# Interface changes in a nanobody designed against PaREP6

The target was PaREP6, a protein from the TACK group of archaea, and the sequence used may represent a single domain. Its site combined a glutamate-rich helical surface with nearby loop residues, mainly at the C-terminus.

Target sequence: MERTVEELREYEEEAREIRKRRANWDFINSQSPRIRAALIYYIEKGDLRIAQKLSGLPLEDFREMLRRAGIPTTYF

Starting nanobody: QLQLVESGGGLVQAGGSMRLSCAASGTLTDYRLGWHRQAPGKQRELVAKILLDKTSYDDSVKGRFTISRDNTKNTVYLQMNSLKVEDTAVYYCAARNVLRPGEDYWGQGTQVTVSS

Here is the predicted structure of the unmutated complex.
């Protein structure tokens, strides 16, 4: 079936709920303020490139931080 | 590949109750689970959905149907009470992979027939 703007919004809302539930908040809260803010941004928005830029980390290092934080990523 | 198998359908008198089950071949933790139904000549419609511990229902079934899940059995259920003839349909279990849009899995369906 074709995807609509409403279907994409639903997918993003559902993915956000999963990211919130799976996230290890003890790990996130123990990070530096910059890294913590970037991880929280990704949980809320799911935008990998913006979150990575906020973190100041190279992409591969930021992806590792997401894995350590238990935050799953969405694939399109 | 996730496989879904529905069971529990059949013939029931109006006003009666019926419980559908949907057994999955794998874990359901990151899936949005749902029950859809399709009556003859009509489009398939979402009846109930559950993601984590949040549920939602179509207005036509609120207060009568309850979706639930048992993660230890990889099973999702639909409890249907106060059944009406208009609930007659093929009921489908569905699992949406929330992390991979477009990756949906469907069962083959189970017939529910409500007689007056």
């Amino acid at each position: 079936m074709e995807r609509t703007v409403e279907e994409l919004r639903e997918y993003e809302e559902e993915a956000r709920e999963i990211r919130k539930r799976r996230a290890n908040w003890d790990f996130i809260n123990s990070q530096s303020p910059r890294i913590r803010a970037a991880l929280i941004y990704y949980i809320e928005k799911g935008d990998l490139r913006i979150a990575q830029k906020l973190s100041g980390l190279p992409l591969e290092d930021f992806r590792e931080m997401l894995r350590r934080a238990g935050i799953p990523t969405t694939y399109f | 590949q996730l496989q879904l198998v529905e069971s529990g359908g059949g013939l029931v008198q109006a006003g009666g109750s019926m419980r559908l089950s949907c057994a999955a071949s794998g874990t359901l933790t990151d899936y949005r689970l749902g029950w859809h139904r399709q009556a003859p000549g009509k489009q398939r419609e979402l009846v109930a959905k559950i993601l984590l511990d949040k549920t939602s229902y179509d207005d036509s079934v609120k207060g009568r149907f309850t979706i639930s899940r048992d993660n230890t059995k990889n099973t999702v259920y639909l409890q249907m009470n106060s059944l009406k003839v208009e609930d007659t349909a093929v009921y489908y279990c569905a699992a949406r992979n929330v992390l991979r849009p477009g990756e949906d899995y469907w069962g083959q369906g189970t017939q529910v027939t409500v007689s007056s």

Binding was never measured; all structures and outcomes described here were computed predictions.

Initially, the binder's CDR1 and CDR2 loops faced the target helix between Glu10 and Arg22, while CDR3 spanned that helix and the target's tail, Pro72 to Phe76. A script chose the changes and applied each set to the best design so far.

## 1. R96Y/V98L/D104F

Binder Arg96 formed salt bridges with target Glu10 and Glu14 and lay against Tyr11. Binder Val98 contacted target Glu14, Ala15 and Ile18, while binder Asp104 grazed Tyr11. The predicted outcome for binding was a steep decline, and the starting design was kept. The variant could not be placed reliably. Losing a positive charge beside the glutamates was a plausible cause, although the other, bulkier replacements may have contributed.

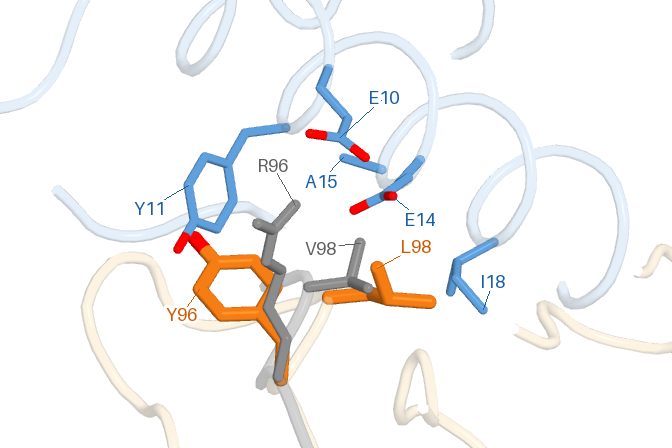
V98L and R96Y overlaid on the earlier pose near target Glu10, Tyr11, Glu14 and Ile18, with old side chains gray, new ones orange and target residues blue. These views use one predicted model apiece and draw its polar contacts as dashes; the text counts only contacts that most of the models share.

## 2. P101I/D104E

Binder Pro101 rested against target Tyr11, Thr74 and Phe76, whereas binder Asp104 was peripheral. These changes strengthened the modelled association and were carried forward. Ile101 kept the proline's contacts and added a backbone hydrogen bond with target Tyr75. Glu104 stayed peripheral, and binder Leu99 gained contact with target Ile18. Unlike proline, isoleucine has a backbone NH to donate, which may have improved pairing with the tail, although neither change was tested alone.

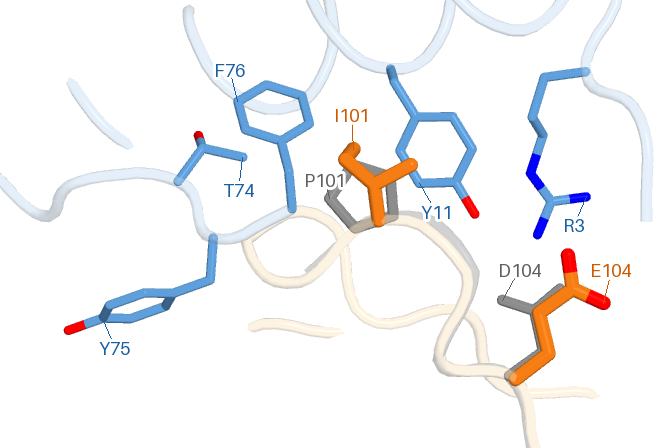
P101I and D104E with target Arg3, Tyr11, Thr74, Tyr75 and Phe76.

## 3. T29I/R96Q

Binder Thr29 hydrogen-bonded to target Arg22, and binder Arg96 paired with target Glu10 and Glu14. Together, the changes appeared to strongly disfavor predicted binding and were discarded. No dependable pose emerged. Glutamine lacks arginine's charge and isoleucine lacks threonine's hydroxyl, so polar contacts may have suffered at both ends of the helical site.

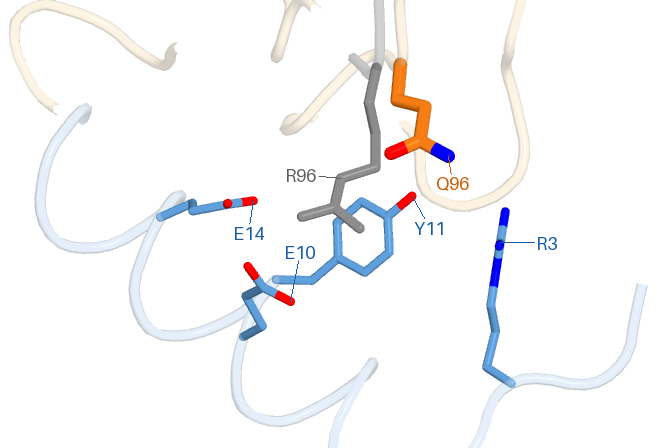
R96Q with target Glu10, Tyr11 and Glu14.

## 4. R32D/L51I/L52G

Binder Arg32 formed a salt bridge with target Glu10. In CDR2, Leu51 covered target Glu14 and Ile18, and its neighbor Leu52 covered target Glu17, Ile18 and Arg21. The changes made for a much worse predicted binder and were dropped. Its placement was uncertain. Aspartate could have repelled the acidic helix, while glycine removed a nonpolar side chain that had lain along it.

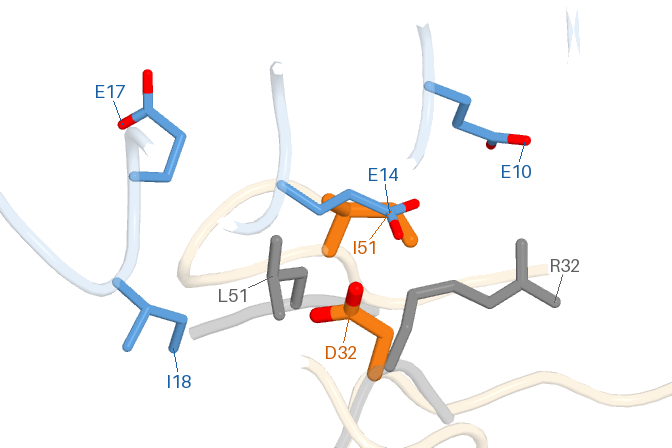
L51I and R32D overlaid on the earlier pose, with target Glu10, Glu14, Glu17 and Ile18.

## 5. T29A/I101D

Binder Thr29 bonded to target Arg22, and binder Ile101 sat against target Tyr11 and the tail. The computed verdict was a large loss, and neither change was kept. Ala29 only brushed the target, Asp101 made no stable contact, and binder Arg32 and Arg96 lost their salt bridges to target Glu10. A carboxylate, being costly to remove from water, probably suited the aromatic surroundings poorly.

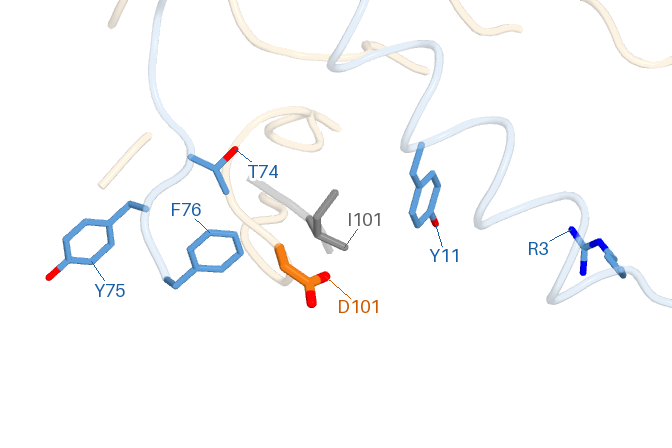
I101D with target Tyr11, Thr74, Tyr75 and Phe76.

## 6. L51G/G102S

Binder Leu51 lay over target Glu14 and Ile18, while binder Gly102 skimmed target Arg3 and Tyr11. The predicted outcome was a decline, so the trial 2 design stood. Gly51 and Ser102 made only marginal contact. Neighboring contacts shifted, and binder Arg96 lost its salt bridge to target Glu10. Removing the leucine may have left a gap that this rearrangement could not make good.

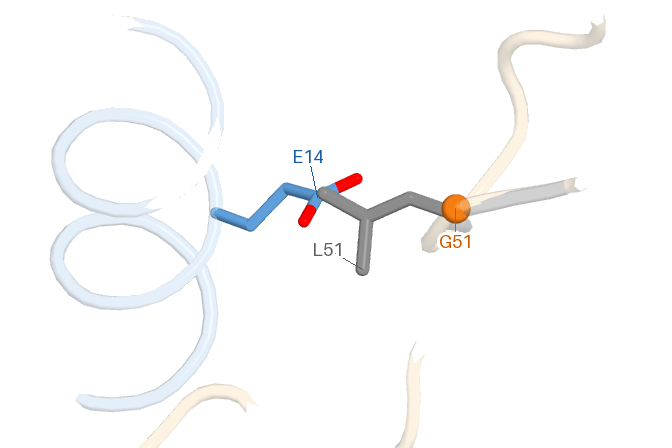
L51G beside target Glu14, with the earlier binder overlaid on the new pose.

## 7. L52I/L99K

Binder Leu52 contacted target Glu17, Ile18 and Arg21. Binder Leu99 touched target Ile18 and Pro72 and shared a backbone hydrogen bond with Tyr75. Relative to the best design so far, the changes greatly weakened the modelled association and were rejected. No reliable arrangement was found. Lysine's charge in a nonpolar setting was a likely liability, though isoleucine's different branching may also have mattered.

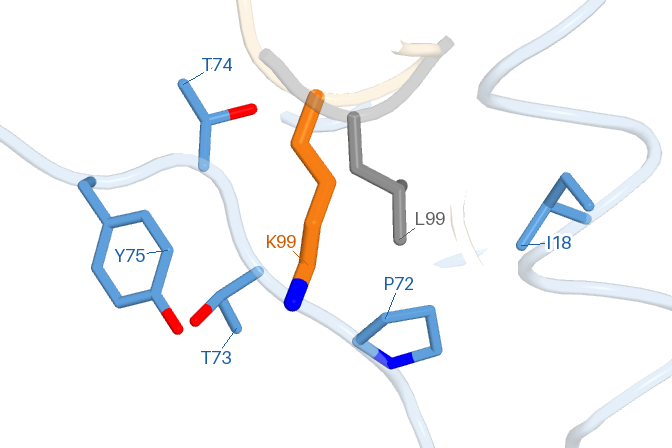
L99K with target Ile18 and Pro72 through Tyr75.

## 8. T29E/R32Y/I101F

Binder Thr29 and Arg32 made polar contacts with target Arg22 and Glu10, respectively, and binder Ile101 met target Tyr11, Thr74 and Phe76. As a set, the changes appeared highly unfavorable for predicted binding and were not retained. The pose was too uncertain to explain why. A phenyl ring may have been too bulky at binder position 101, or the altered CDR1 may have fitted poorly.

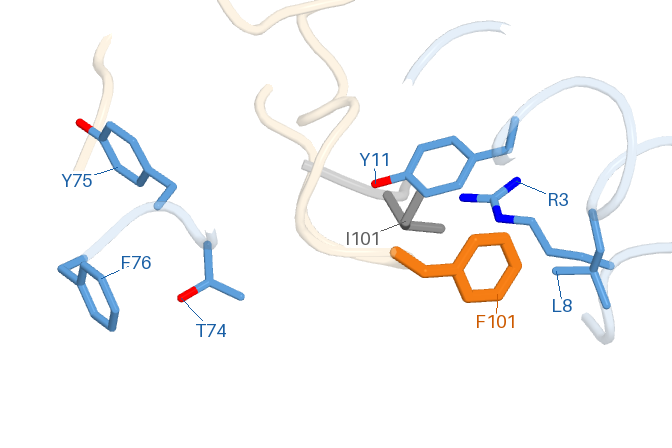
I101F with target Leu8, Tyr11, Thr74 and Phe76.

## 9. D30N/R32Q/L51F

Binder Asp30 and Arg32 formed salt bridges with target Arg22 and Glu10, respectively, and binder Leu51 covered target Glu14 and Ile18. The changes made for an essentially unchanged predicted binder and were not adopted. Asn30 hydrogen-bonded to target Arg22, Gln32 did so to target Glu10 and Glu14, and Phe51 preserved the leucine's contacts. Hydrogen bonds may have sufficed in place of the CDR1 salt bridges, or opposing effects may have cancelled.

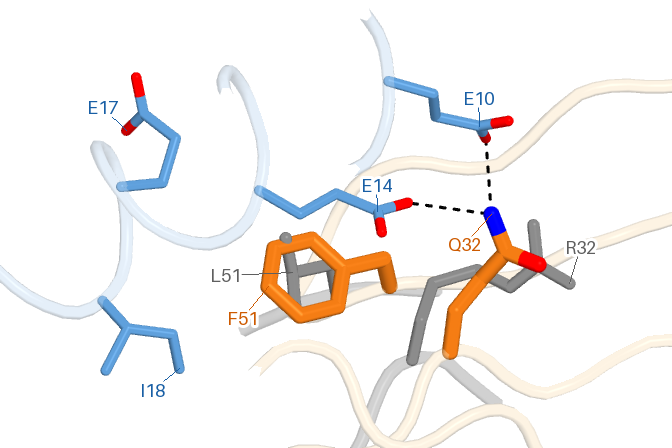
L51F and R32Q with target Glu10, Glu14, Glu17 and Ile18.

## 10. L99A/I101R/E104D

Binder Leu99 and Ile101 both bridged the target's helix and tail, while binder Glu104 lay at the margin. The computed verdict was a heavy loss, and the variant was set aside. Its contacts could not be assigned. Alanine offered less nonpolar surface and arginine brought charge to an aromatic patch, either of which could have loosened CDR3.

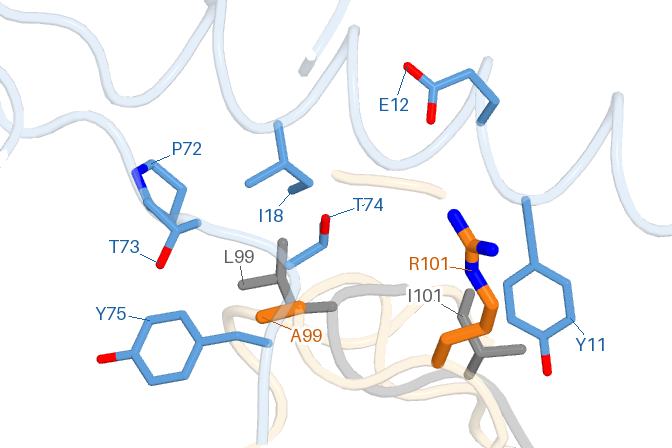
I101R and L99A with target Tyr11, Ile18 and Pro72 through Tyr75.

## 11. L28I/R32N

Binder Leu28 had no persistent target contact, whereas binder Arg32 paired with target Glu10 and leaned on Glu14. The expected outcome for binding was a decline, leaving the trial 2 design in place. Asn32 hydrogen-bonded to target Glu14 but did not reach Glu10, and binder Ile28 still lacked stable contact. The lost salt bridge may have mattered in this background, or Ile28 may have affected the shape of CDR1.

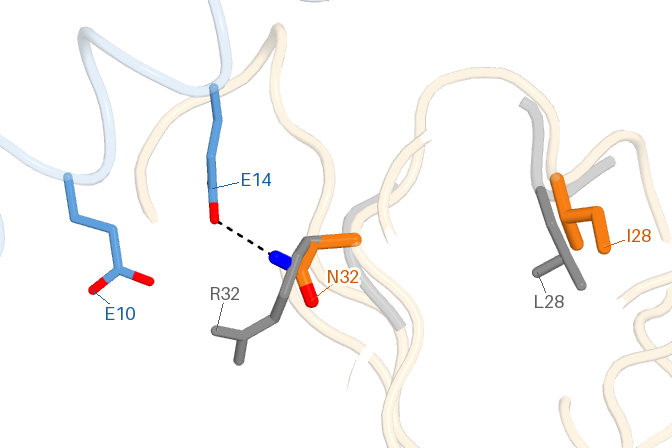
R32N and L28I with target Glu10 and Glu14.

## 12. L51F/L99F

Binder Leu51 and Leu99 both touched target Ile18, the former also meeting Glu14 and the latter Pro72. The changes greatly strengthened the predicted association and were carried forward. Both phenylalanines kept the leucines' contacts, with Phe51 adding target Glu17 and Phe99 adding target Ala15 and Thr74. The larger rings probably filled the interface more completely. The neutral result with L51F in trial 9 pointed toward Phe99, but the accompanying changes there prevented firm attribution.

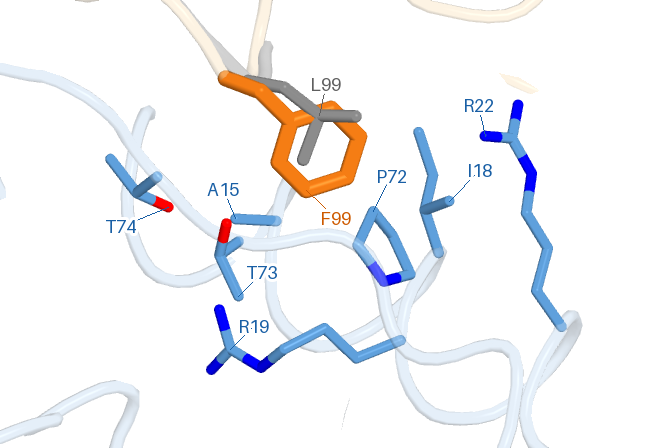
L99F with target Ala15, Ile18, Pro72 and Thr74.

## 13. T29D/R32N/D53E

Binder Thr29 made a backbone hydrogen bond to target Arg22, while binder Arg32 and Asp53 paired with target Glu10 and Arg21, respectively. Together, the changes appeared to favor predicted binding and joined the best design so far. Asp29 and Glu53 preserved their predecessors' interactions, and Asn32 exchanged the salt bridge for a hydrogen bond to target Glu14. These contacts did not explain the gain, although added negative charge near target Arg22 may have helped. Given trial 11, the result with R32N seemed to depend on context.

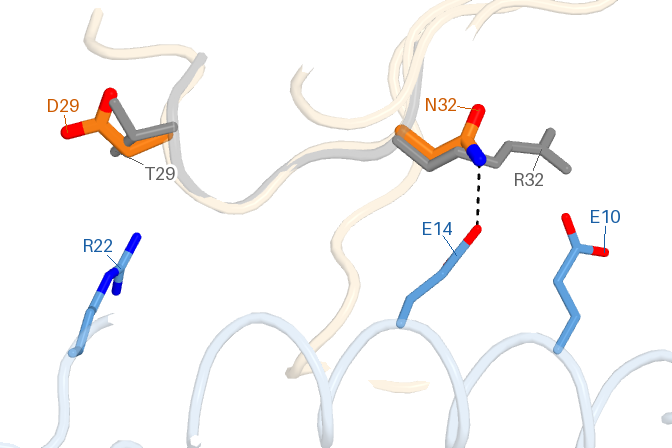
R32N and T29D with target Glu10, Glu14 and Arg22.

## 14. F51K/N97Y

Binder Phe51 lay across target Glu14, Glu17 and Ile18, and binder Asn97 scarcely reached target Tyr11. The changes made for a far poorer predicted binder and were discarded. No trustworthy pose resulted. Despite the nearby glutamates, lysine may have been a poor substitute for a ring covering their nonpolar stems, and tyrosine could also have disturbed CDR3.

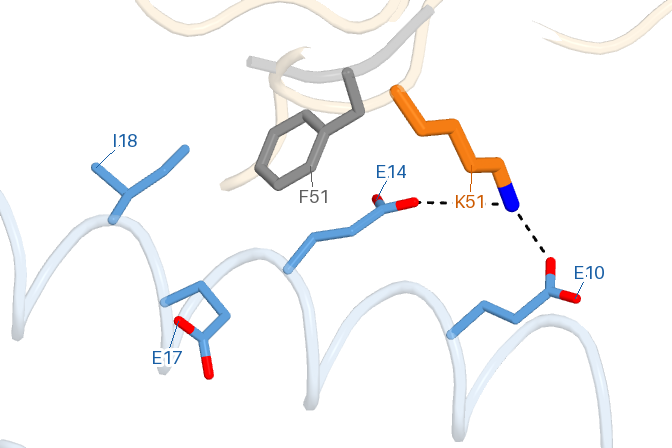
F51K with target Glu10, Glu14, Glu17 and Ile18.

## 15. E53Q/R96H

Binder Glu53 formed a salt bridge with target Arg21, as binder Arg96 did with target Glu10 and Glu14. The computed verdict was a large loss, and the trial 13 design stood. Gln53 only grazed target Arg21, His96 retained just the contact with target Tyr11, and binder Phe51 lost target Glu17. The missing charge pairs probably accounted for the decline, histidine being shorter than arginine and mostly neutral.

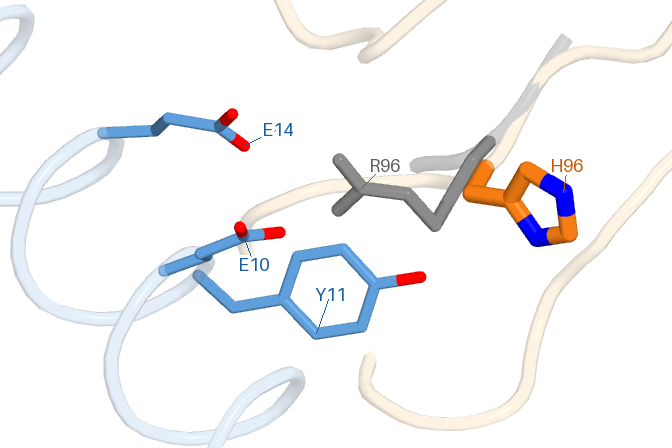
R96H with target Glu10, Tyr11 and Glu14.

## 16. E53Y/R96H

Binder Glu53 and Arg96, partners of target Arg21 and of Glu10 and Glu14, were again replaced. The predicted outcome was a sharp decline, and both changes were dropped. Tyr53 made no lasting contact, His96 merely brushed target Arg3 and Tyr11, and binder Phe51 again lost target Glu17. Because trials 15 and 16 each removed both charges, they could not show which mattered more.

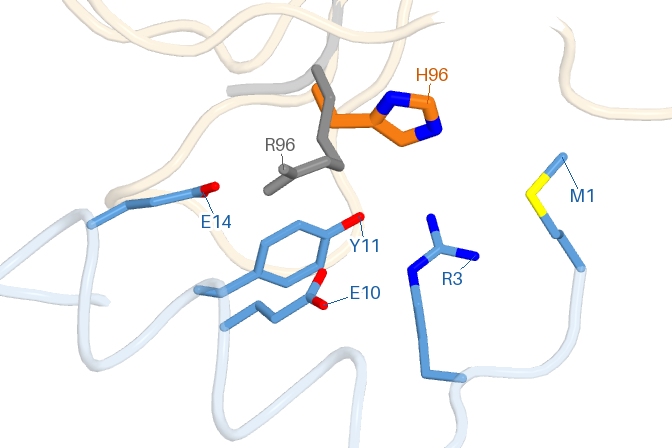
R96H with target Arg3, Glu10, Tyr11 and Glu14.

## 17. F51R/I101L

Binder Phe51 covered target Glu14, Glu17 and Ile18, and binder Ile101 linked target Tyr11 with the tail. The changes greatly weakened the modelled association and were rejected. Arg51 paired with target Glu10, while binder Arg96 left Glu10 and Glu14 for target Glu7. Leu101 held the tail but lost target Tyr11. The new arginine may have displaced an existing charge network while also giving up the ring's packing.

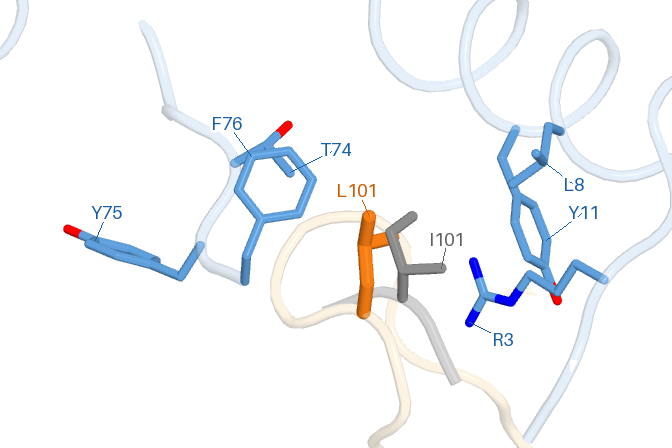
I101L with target Tyr11, Thr74, Tyr75 and Phe76.

## Final design and interface preferences

The best design overall came from trial 13 and carried T29D/R32N/L51F/D53E/L99F/P101I/D104E. It was predicted to bind far better than the starting nanobody, with a confidently modelled interface.

Final sequence: QLQLVESGGGLVQAGGSMRLSCAASGTLDDYNLGWHRQAPGKQRELVAKIFLEKTSYDDSVKGRFTISRDNTKNTVYLQMNSLKVEDTAVYYCAARNVFRIGEEYWGQGTQVTVSS

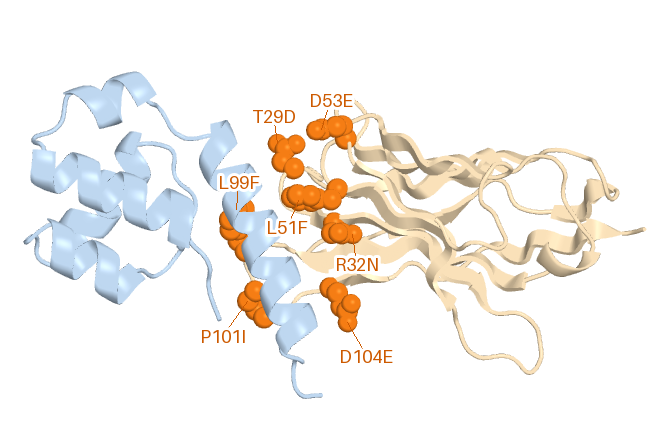
The final complex, with the target pale blue, the binder pale orange and side chains that differ from the start as orange spheres.

Since changes always came in groups, preferences at single positions remained inferences. In CDR3, the predictions favored hydrophobic side chains joining helix to tail: Phe99 against target Ala15, Ile18, Pro72 and Thr74, and Ile101 against target Tyr11, Thr74 and Phe76, both with backbone hydrogen bonds to target Tyr75. Binder Phe51, Leu52 and Val98 extended this nonpolar cover along the helix.

Around that core, the predictions favored complementary charges, notably binder Arg96 against target Glu10 and Glu14. Binder Lys49 also paired with target Glu10, and acidic residues at binder positions 53 and 30 met target Arg21 and Arg22, respectively. Binder position 32 accepted a neutral amide in some combinations. The predictions argued against combinations that replaced Arg96, put charge at binder positions 51, 99 or 101, or cut the hydrophobic side chains at 51, 52 or 99 down to glycine or alanine.